Reading a nanobody interface one mutation at a time

A leucine flanked by two arginines sits on a helix at the heart of this site, a greasy side chain among charged neighbours. It belongs to our target, a bacteriophage/plasmid primase P4 C-terminal domain-containing protein from Acidaminococcaceae, possibly represented by just one domain. The binder is a nanobody of 121 residues. Every structure and effect on binding described here comes from computation, with no experiment behind it.

Target sequence: MRKSKVVTLMNYNLTDFGNAERLHDMFGKTWKYLEEYKTWLHWDGHHWKSKNTLQACWAAAEAFQTLAEEIYKLPAPEDKWELERRLRIMTWLQRSKCNFRSKNALLFLRGMLESGQF

Starting nanobody: QVQLQESGGGLVQAGGSLRLSCAASGRTFGISYTGWFRQAPGTEREFVAAILLFSDITYYADSVKGRFTISIDKAKNTVYLQMNSLKPEDTAVYYCAASIINDDDSFDDYWGQGTQVTVSS

This is the structural model for those sequences.
């Protein structure tokens, strides 16, 4: 992942909506939600595959873990403020891997994808 | 309250080694990171190294990477800074810091008194 994208993802708020913004940017156009069937679709590079809520939650959790690992790879913090800022973000991302947090982020993501505001 | 006590500073020749210790006591539950900062006369306090307690992730300033190693003995609540290949520019007062992240995402910061490291050429 490019450093500039990591910085953008770090700048979203530490909220369920901010997590949906992270997922929107990280997933790109590879995920859709079909409201009529209450199901997710995921592009595997060749086909759209149906995914249930648990599978979408696992994908969200993996995305949050990936972002935490990318933050770790950034150059060392220059001061205490940046160290603590990264700690806040990384702590939030780890807390976000649970079903409750992942479901809330996905609920907001559904709204973003339906509205086309992104 | 957290109390931090540094030890292990002193005078050493360039190329030598020292090991700093930072013993934490008091209310140590919830410490999110412990780190080392240093300050030479006439300069601002600068970051040296940190260890994130629940992930064992470590950070190093570029100026010390490959020469310094931070580690922790969780049973003793003690963080160590092994300093190898010391240079005169490493001369400073070294401070241990620990921080607890609160429920409101603010940090409560705790500092040691500092220990002098002097590297002679």
């Amino acid at each position: 992942m490019r450093k500039s994208k990591v910085v953008t993802l770090m700048n979203y708020n530490l909220t369920d909506f901010g997590n949906a913004e992270r997922l929107h940017d990280m997933f790109g156009k590879t995920w859709k939600y079909l409201e009529e069937y209450k199901t997710w679709l995921h592009w595997d590079g060749h086909h759209w595959k149906s995914k249930n809520t648990l599978q979408a939650c696992w994908a969200a959790a993996e995305a949050f873990q990936t972002l935490a690992e990318e933050i770790y790879k950034l150059p060392a913090p220059e001061d205490k403020w940046e160290l603590e800022r990264r700690l806040r973000i990384m702590t939030w991302l780890q807390r976000s891997k649970c079903n409750f947090r992942s479901k809330n982020a996905l609920l907001f993501l559904r709204g973003m994808l339906e509205s086309g505001q992104f | 309250q957290v109390q931090l006590q540094e030890s292990g500073g002193g005078l050493v020749q360039a190329g030598g080694s020292l090991r700093l210790s930072c013993a934490a006591s008091g209310r140590t539950f919830g410490i999110s990171y412990t780190g080392w900062f240093r300050q030479a006369p006439g300069t601002e306090r600068e970051f040296v190294a940190a260890i994130l307690l629940f992930s064992d992730i470590t950070y190093y300033a570029d100026s010390v990477k490959g020469r310094f190693t931070i580690s922790i003995d969780k049973a003793k609540n003690t963080v160590y800074l092994q300093m190898n290949s010391l240079k005169p520019e490493d001369t400073a007062v070294y401070y241990c810091a620990a921080s607890i992240i609160n429920d409101d995402d603010s940090f409560d910061d705790y500092w040691g008194q500092g220990t002098q490291v002097t590297v002679s050429s």

Residues are numbered sequentially along each chain, without an antibody numbering scheme. Each round mutates the running best, initially the starting nanobody, and is compared with it. Mutations are kept only when predicted binding improves.

Round 1. Binder Tyr59, in CDR2, rests against the target's Tyr72, Pro77 and Leu83. Q: What's the likely effect of Tyr59 to Ile? A: Likely a loss in binding. The model cannot place this variant reliably, so its contacts are unknown. A short, branched side chain may fail to span the patch that the ring covers.

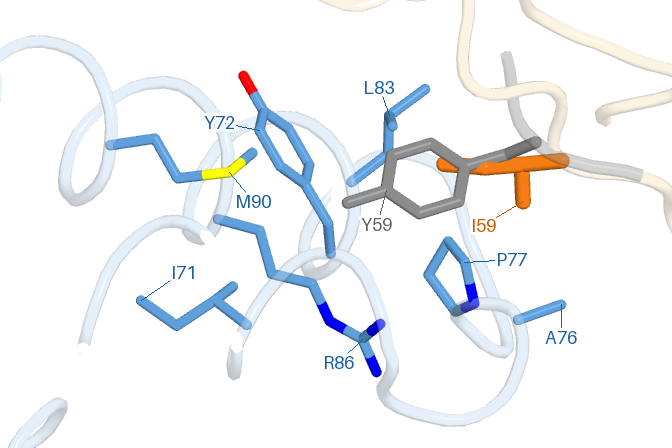
Tyr59 to Ile near target Tyr72, Pro77 and Leu83, with the old side chain gray, the new one orange and target residues blue. Only one of the repeated predictions is pictured each time, with dashes for its possible hydrogen bonds; the text goes by what most predictions agree on, which may be fewer bonds.

Round 2. Binder Tyr33, in CDR1, hydrogen-bonds to target Lys80 and Glu84 and packs against Leu83, Glu84 and Leu87. Q: Is the Tyr33 to Ile variant a poorer binder than the running best? A: Yes, it is predicted to be poorer. No dependable pose emerges. Isoleucine keeps some hydrophobic surface, but its side chain cannot form hydrogen bonds, which may matter beside two charged residues.

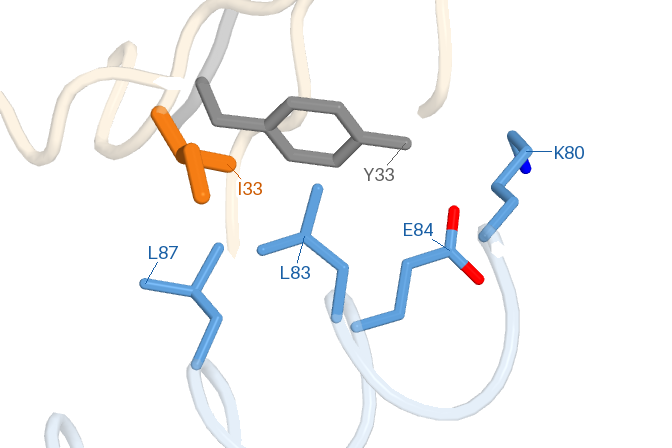
Tyr33 to Ile, with target Lys80, Leu83, Glu84 and Leu87.

Round 3. Binder Tyr33 becomes Phe, while Leu52, a CDR2 residue touching target Leu87, becomes Gly. Q: Does this variant bind less or more avidly than the running best? A: Less avidly, by prediction, and its position on the target is uncertain. One mutation removes a hydroxyl and the other a whole side chain, so either or both could be responsible.

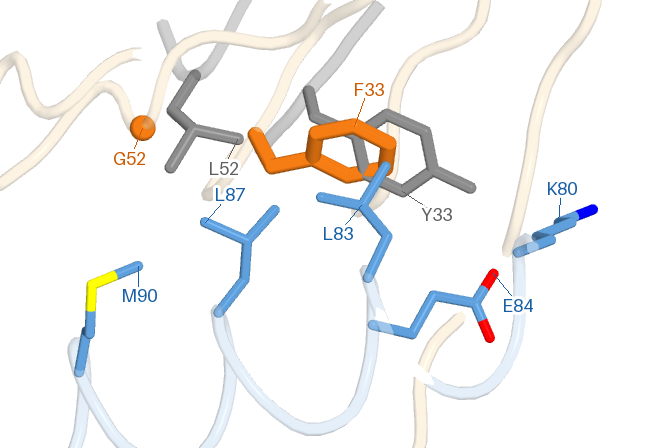
Tyr33 to Phe and Leu52 to Gly, with target Lys80, Leu83, Glu84, Leu87 and Met90.

Round 4. Binder Ala50, in CDR2, sets its methyl group against target Leu83. Q: Compared with the running best, does the Ala50 to Tyr version have improved binding? A: No, computed binding declines. There is no trustworthy complex to inspect, but a spot where alanine already reaches the target may have little room for a ring.

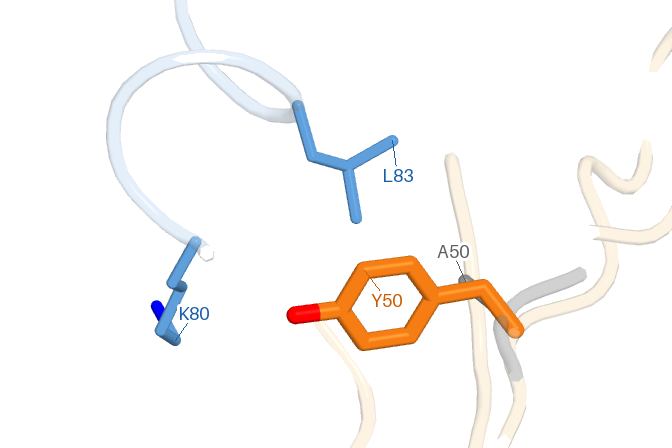
Ala50 to Tyr, with target Lys80 and Leu83.

Round 5. Binder Tyr33 still bridges target Lys80 and Glu84 beside the two leucines. Q: Does Tyr33 to Trp make the association less stable? A: Yes, it is predicted to be less stable, and the docking is unresolved. Tryptophan is aromatic and can donate a hydrogen bond, but its greater width and differently placed donor probably make it a poor stand-in.

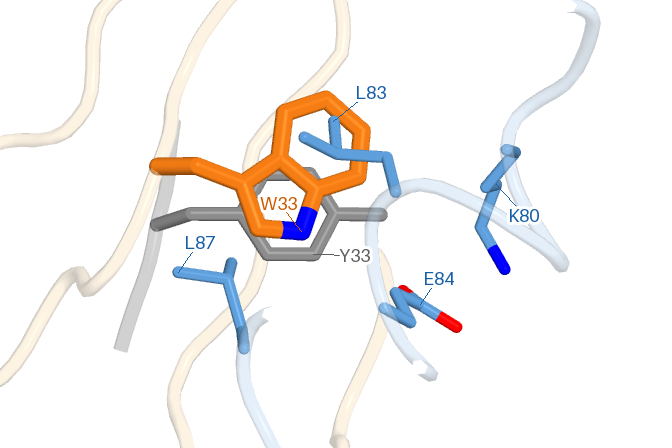
Tyr33 to Trp, with target Lys80, Leu83, Glu84 and Leu87.

Round 6. Binder Ser32, in CDR1, only grazes target Leu87. Q: What happens to binding when the binder carries Ser32 to Trp? A: Binding probably deteriorates. The model settles on no clear pose. The large indole might crowd the interface or disturb its own loop.

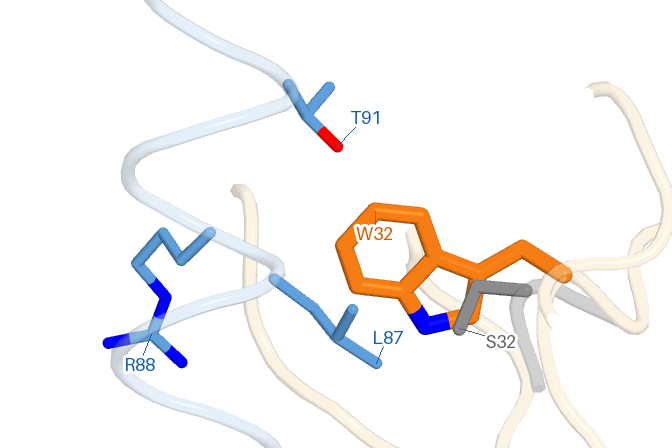
Ser32 to Trp, with target Leu87, Arg88 and Thr91.

Round 7. We return to binder Tyr59 and its partners, target Tyr72, Pro77 and Leu83. Q: What's the likely effect of Tyr59 to Glu? A: Likely a loss in binding, with no reliable placement. Glutamate gives up the ring and would bring a charge to a largely nonpolar patch, where shedding its water is probably costly.

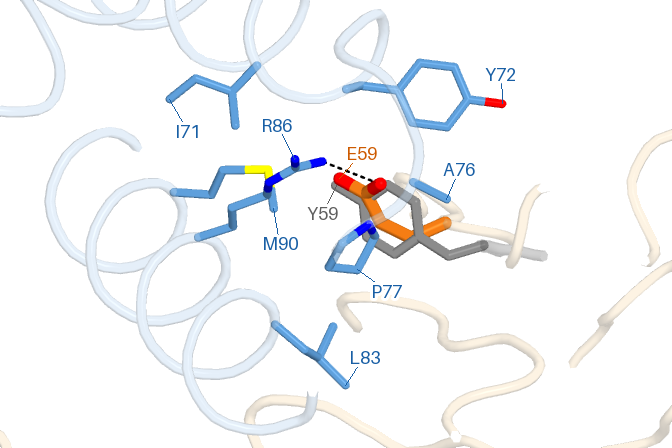
Tyr59 to Glu, with target residues including Tyr72, Pro77 and Leu83.

Round 8. Binder Ile101, in CDR3, leans on target Arg88. Q: Is the Ile101 to Leu variant a poorer binder than the running best? A: No, it is predicted to be better, and it becomes the running best. Leu101 keeps Arg88 and also reaches target Thr91, although binder Asp105 and Asp109 lose their packing against Arg88 and Lys80, respectively. Moving the branch one carbon outward may fit this stretch of helix better.

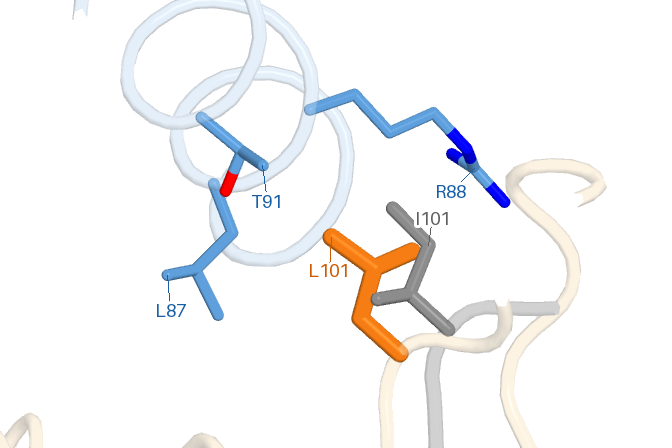
Ile101 to Leu, with target Leu87, Arg88 and Thr91.

Round 9. In the design carrying Leu101, binder Tyr59 touches target Tyr72, Ala76, Pro77 and Leu83. Q: Does the Tyr59 to Leu variant bind less or more avidly? A: Much less avidly, according to the model, which finds no convincing pose. With isoleucine and glutamate also faring poorly, the inference is that this patch prefers a broad, flat ring and that hydrophobicity alone is insufficient.

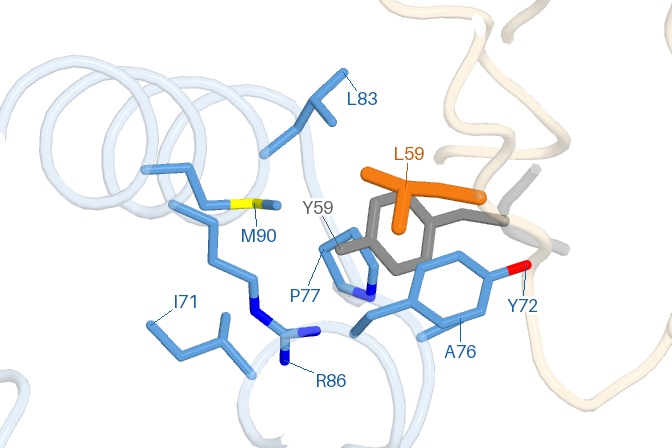
Tyr59 to Leu, with target residues including Tyr72, Ala76, Pro77 and Leu83.

Round 10. Binder Tyr33, hydrogen-bonded to target Lys80 and Glu84, becomes Arg. Binder Asp109, in CDR3, which forms a salt bridge with Lys80 but lies near the like-charged Glu84, becomes Ser. Q: Does this version have improved binding? A: No, predicted binding declines sharply, and the arrangement of the complex is uncertain. The pair removes a ring and a salt bridge while making the surroundings of Lys80 more positive. Their separate costs cannot be told apart.

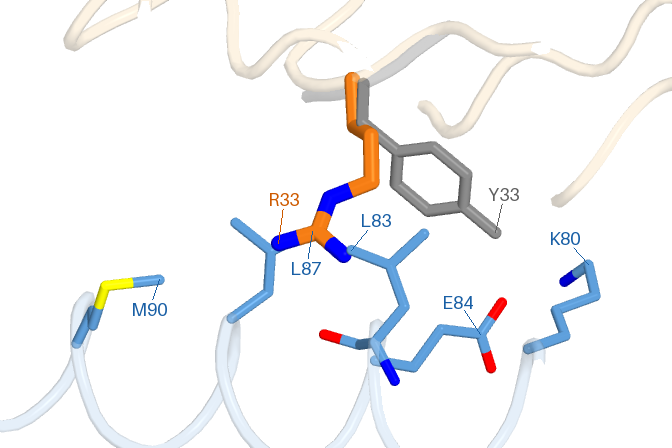
Tyr33 to Arg, with the variant laid onto the earlier design's pose, beside target Lys80, Leu83, Glu84, Leu87 and Met90.

Round 11. Binder Asp109 is attracted to target Lys80 and presumably repelled by Glu84. Q: Does Asp109 to Arg make the association less stable? A: Yes, far less stable in the prediction, with no credible pose. Arginine could in principle pair with Glu84, but it would replace the Lys80 salt bridge with repulsion and add bulk. The lysine seems the more important neighbour.

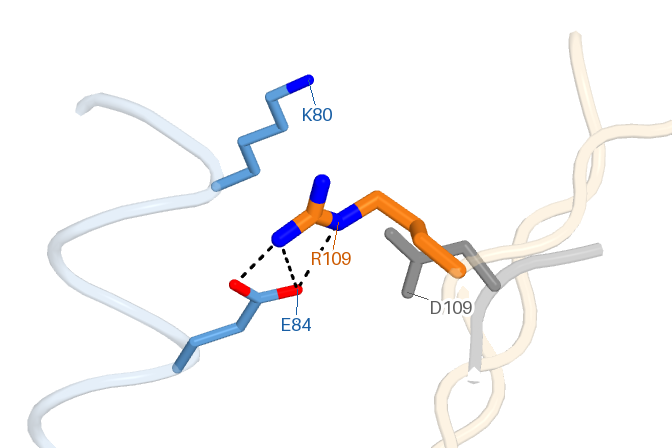
Asp109 to Arg, with target Lys80 and Glu84.

Round 12. In CDR2, binder Leu52 touches target Leu87, and binder Thr58 brushes target Tyr72. Q: What happens to binding with Leu52 to Phe and Thr58 to Ile together? A: Binding probably improves greatly, and both join Leu101 in the running best. Phe52 covers target Leu83, Arg86 and Leu87, while the backbone of Ile58 hydrogen-bonds to Tyr72. Binder Phe54 gains target Leu87, Met90 and Gln94, though binder Tyr33 lets go of Leu87 and Tyr59 of Leu83. The loop may now sit more snugly along the helix, but neither mutation can claim the credit alone.

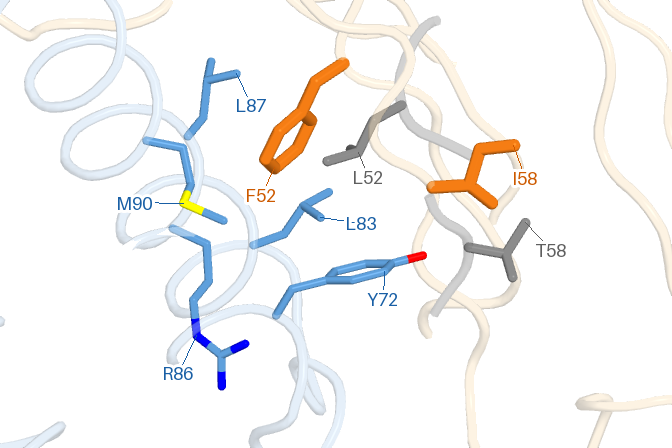
Leu52 to Phe and Thr58 to Ile, with target Tyr72, Leu83, Arg86, Leu87 and Met90.

Round 13. Binder Phe52 covers target Leu83, Arg86 and Leu87, and binder Leu101 now touches Leu87 and Arg88. Q: What's the likely effect of Phe52 to His with Leu101 to Phe? A: Likely a large loss in binding. The nanobody shifts, with His52 meeting target Leu87 and Met90 and hydrogen-bonding to Thr91, and Phe101 lying against Thr91 and Arg95. Binder Tyr33 gains Leu87 and Arg88 but loses Leu83 and its hydrogen bond to Glu84. The new contacts apparently do not repay those surrendered.

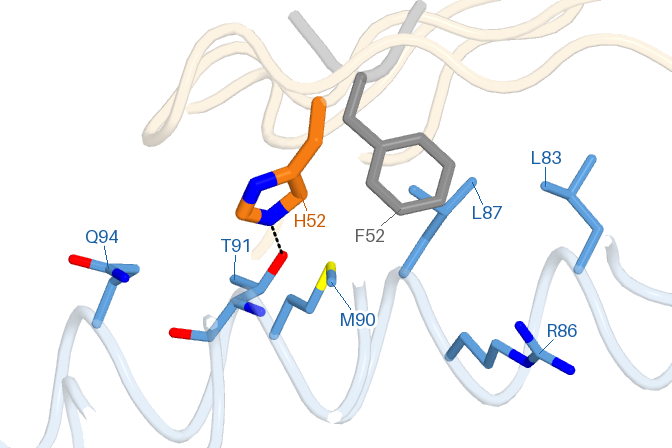
Phe52 to His, with target Leu83, Arg86, Leu87, Met90, Thr91 and Gln94.

Round 14. In the running best, binder Tyr33 packs against target Leu83 and Glu84 and hydrogen-bonds to the latter. Q: Is the Tyr33 to Val variant a poorer binder? A: Yes, it is predicted to be much poorer. Val33 touches Leu83 and Leu87 but misses Glu84, and binder Phe54 loses target Leu87, Met90 and Gln94. Taken with the other replacements here, this suggests that tyrosine's shape and hydroxyl together help seat the nanobody.

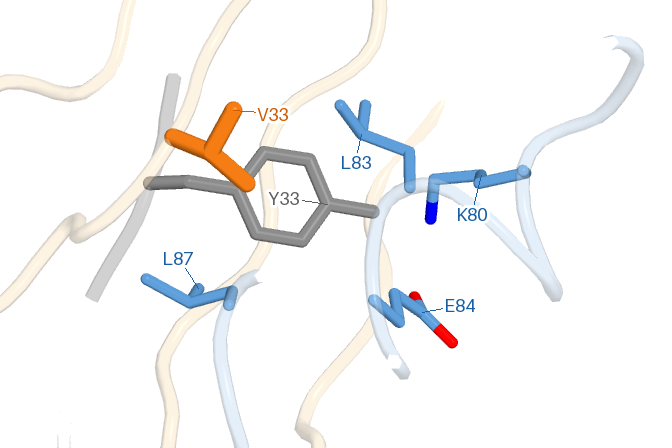
Tyr33 to Val, with target Lys80, Leu83, Glu84 and Leu87.

Round 15. Binder Leu101 rests on target Leu87 and Arg88. Q: With Leu101 to Phe alone, does the variant bind less or more avidly? A: Less avidly, as modelled. Phe101 keeps both partners and adds target Thr91, while binder Phe54 loses Gln94. The contacts do not clearly explain the decline. It is milder than in round 13, suggesting that His52 contributed to that loss.

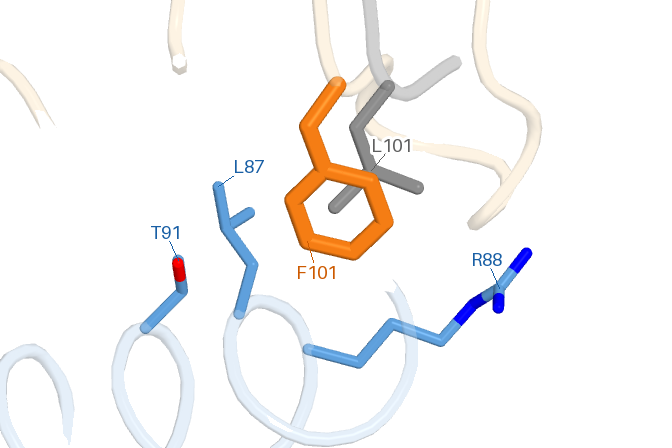
Leu101 to Phe, with target Leu87, Arg88 and Thr91.

Round 16. Binder Ser32 makes glancing contact with target Leu87, and binder Asp109 pairs with target Lys80. Q: Does combining Ser32 to Phe with Asp109 to Ser improve binding? A: No, computed binding declines. Phe32 packs against Leu87, and Ser109 offers Lys80 a hydrogen bond in place of the salt bridge. Despite some gains elsewhere, binder Phe52 loses Leu83 and Arg86, and Phe54 loses Leu87. Added bulk, lost charge or both could be the cause.

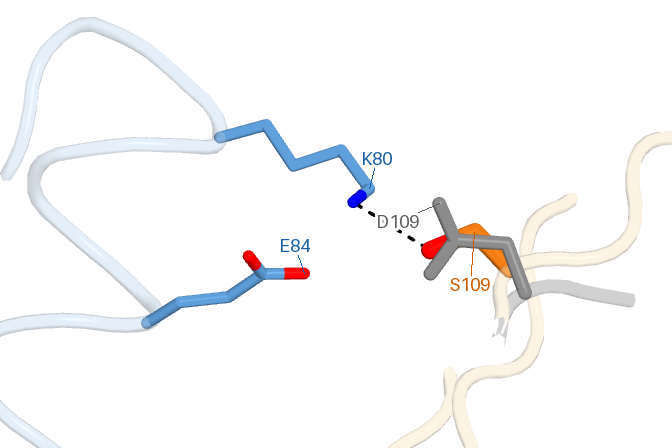
Asp109 to Ser, with target Lys80 and Glu84.

Round 17. Binder Asp103, in CDR3, has no lasting contact with the target. Q: Does Asp103 to Arg make the association less stable? A: No, predicted stability is about the same, so Asp103 stays. Arg103 finds no steady partner either, and a few packing contacts change elsewhere. A charge reversal probably matters little when the side chain remains mostly in water.

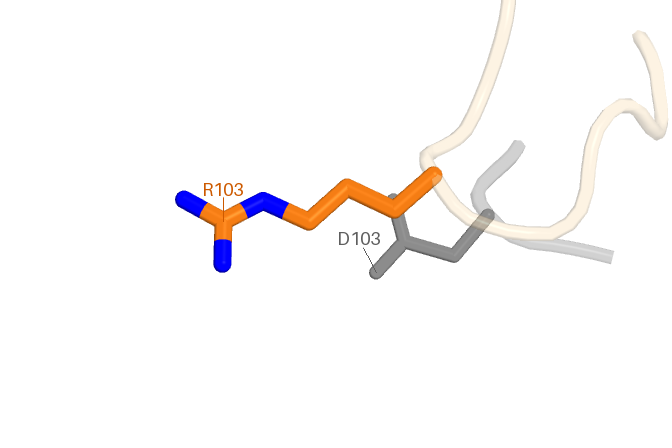
Asp103 to Arg, with no target residue close enough to be drawn.

Round 18. Binder Ser55, in CDR2, makes no consistent contact with the target. Q: What happens to binding when the binder carries Ser55 to Phe? A: Binding probably improves, and the mutation is kept. Phe55 lies across target Leu87, Met90, Thr91 and Gln94. Binder Phe54 gives up Leu87 and Met90, Ile57 gives up Met90, and Tyr33 regains Leu87. The new ring may cover this part of the helix more fully than its neighbours did.

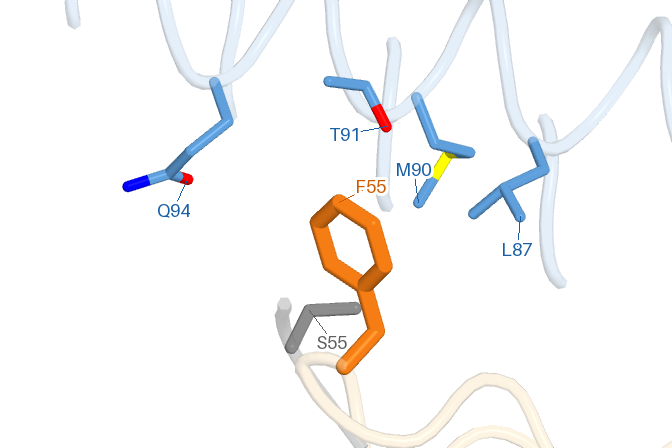
Ser55 to Phe, with target Leu87, Met90, Thr91 and Gln94.

The best design overall carries Leu52 to Phe, Ser55 to Phe, Thr58 to Ile and Ile101 to Leu. It is predicted to bind far better than the starting nanobody, and its interface is modelled with confidence.

Final nanobody: QVQLQESGGGLVQAGGSLRLSCAASGRTFGISYTGWFRQAPGTEREFVAAIFLFFDIIYYADSVKGRFTISIDKAKNTVYLQMNSLKPEDTAVYYCAASILNDDDSFDDYWGQGTQVTVSS

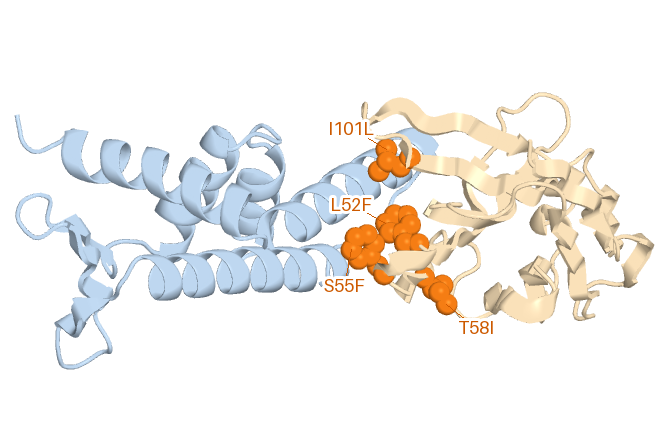
The whole final complex, with the target pale blue, the binder pale orange and the side chains that differ from the start as orange spheres.

What does this target want from a binder? The predictions favor aromatic cover along its helical strip of Leu83, Leu87, Met90 and Thr91. Binder Phe55 supplies part of it, and so does Phe52, whose benefit is seen only together with Ile58. Leucine is preferred to isoleucine or phenylalanine at binder position 101, beside target Arg88 and Thr91. Binder Phe107, never varied, also packs against Glu84, Leu87 and Arg88.

The predictions also favor keeping binder Tyr33, with its ring against the leucines and its hydroxyl on target Glu84, and binder Tyr59 against target Tyr72, Ala76 and Pro77. Target Lys80 appears to want the negative charge of binder Asp109, with framework Phe37 and Trp111 packed alongside. Binder Asp103 pairs with target Arg95 in the final model, though it seemed dispensable earlier. The changes to avoid, on these predictions, are replacing either tyrosine, putting arginine at position 109, and adding large rings at positions 32 or 50.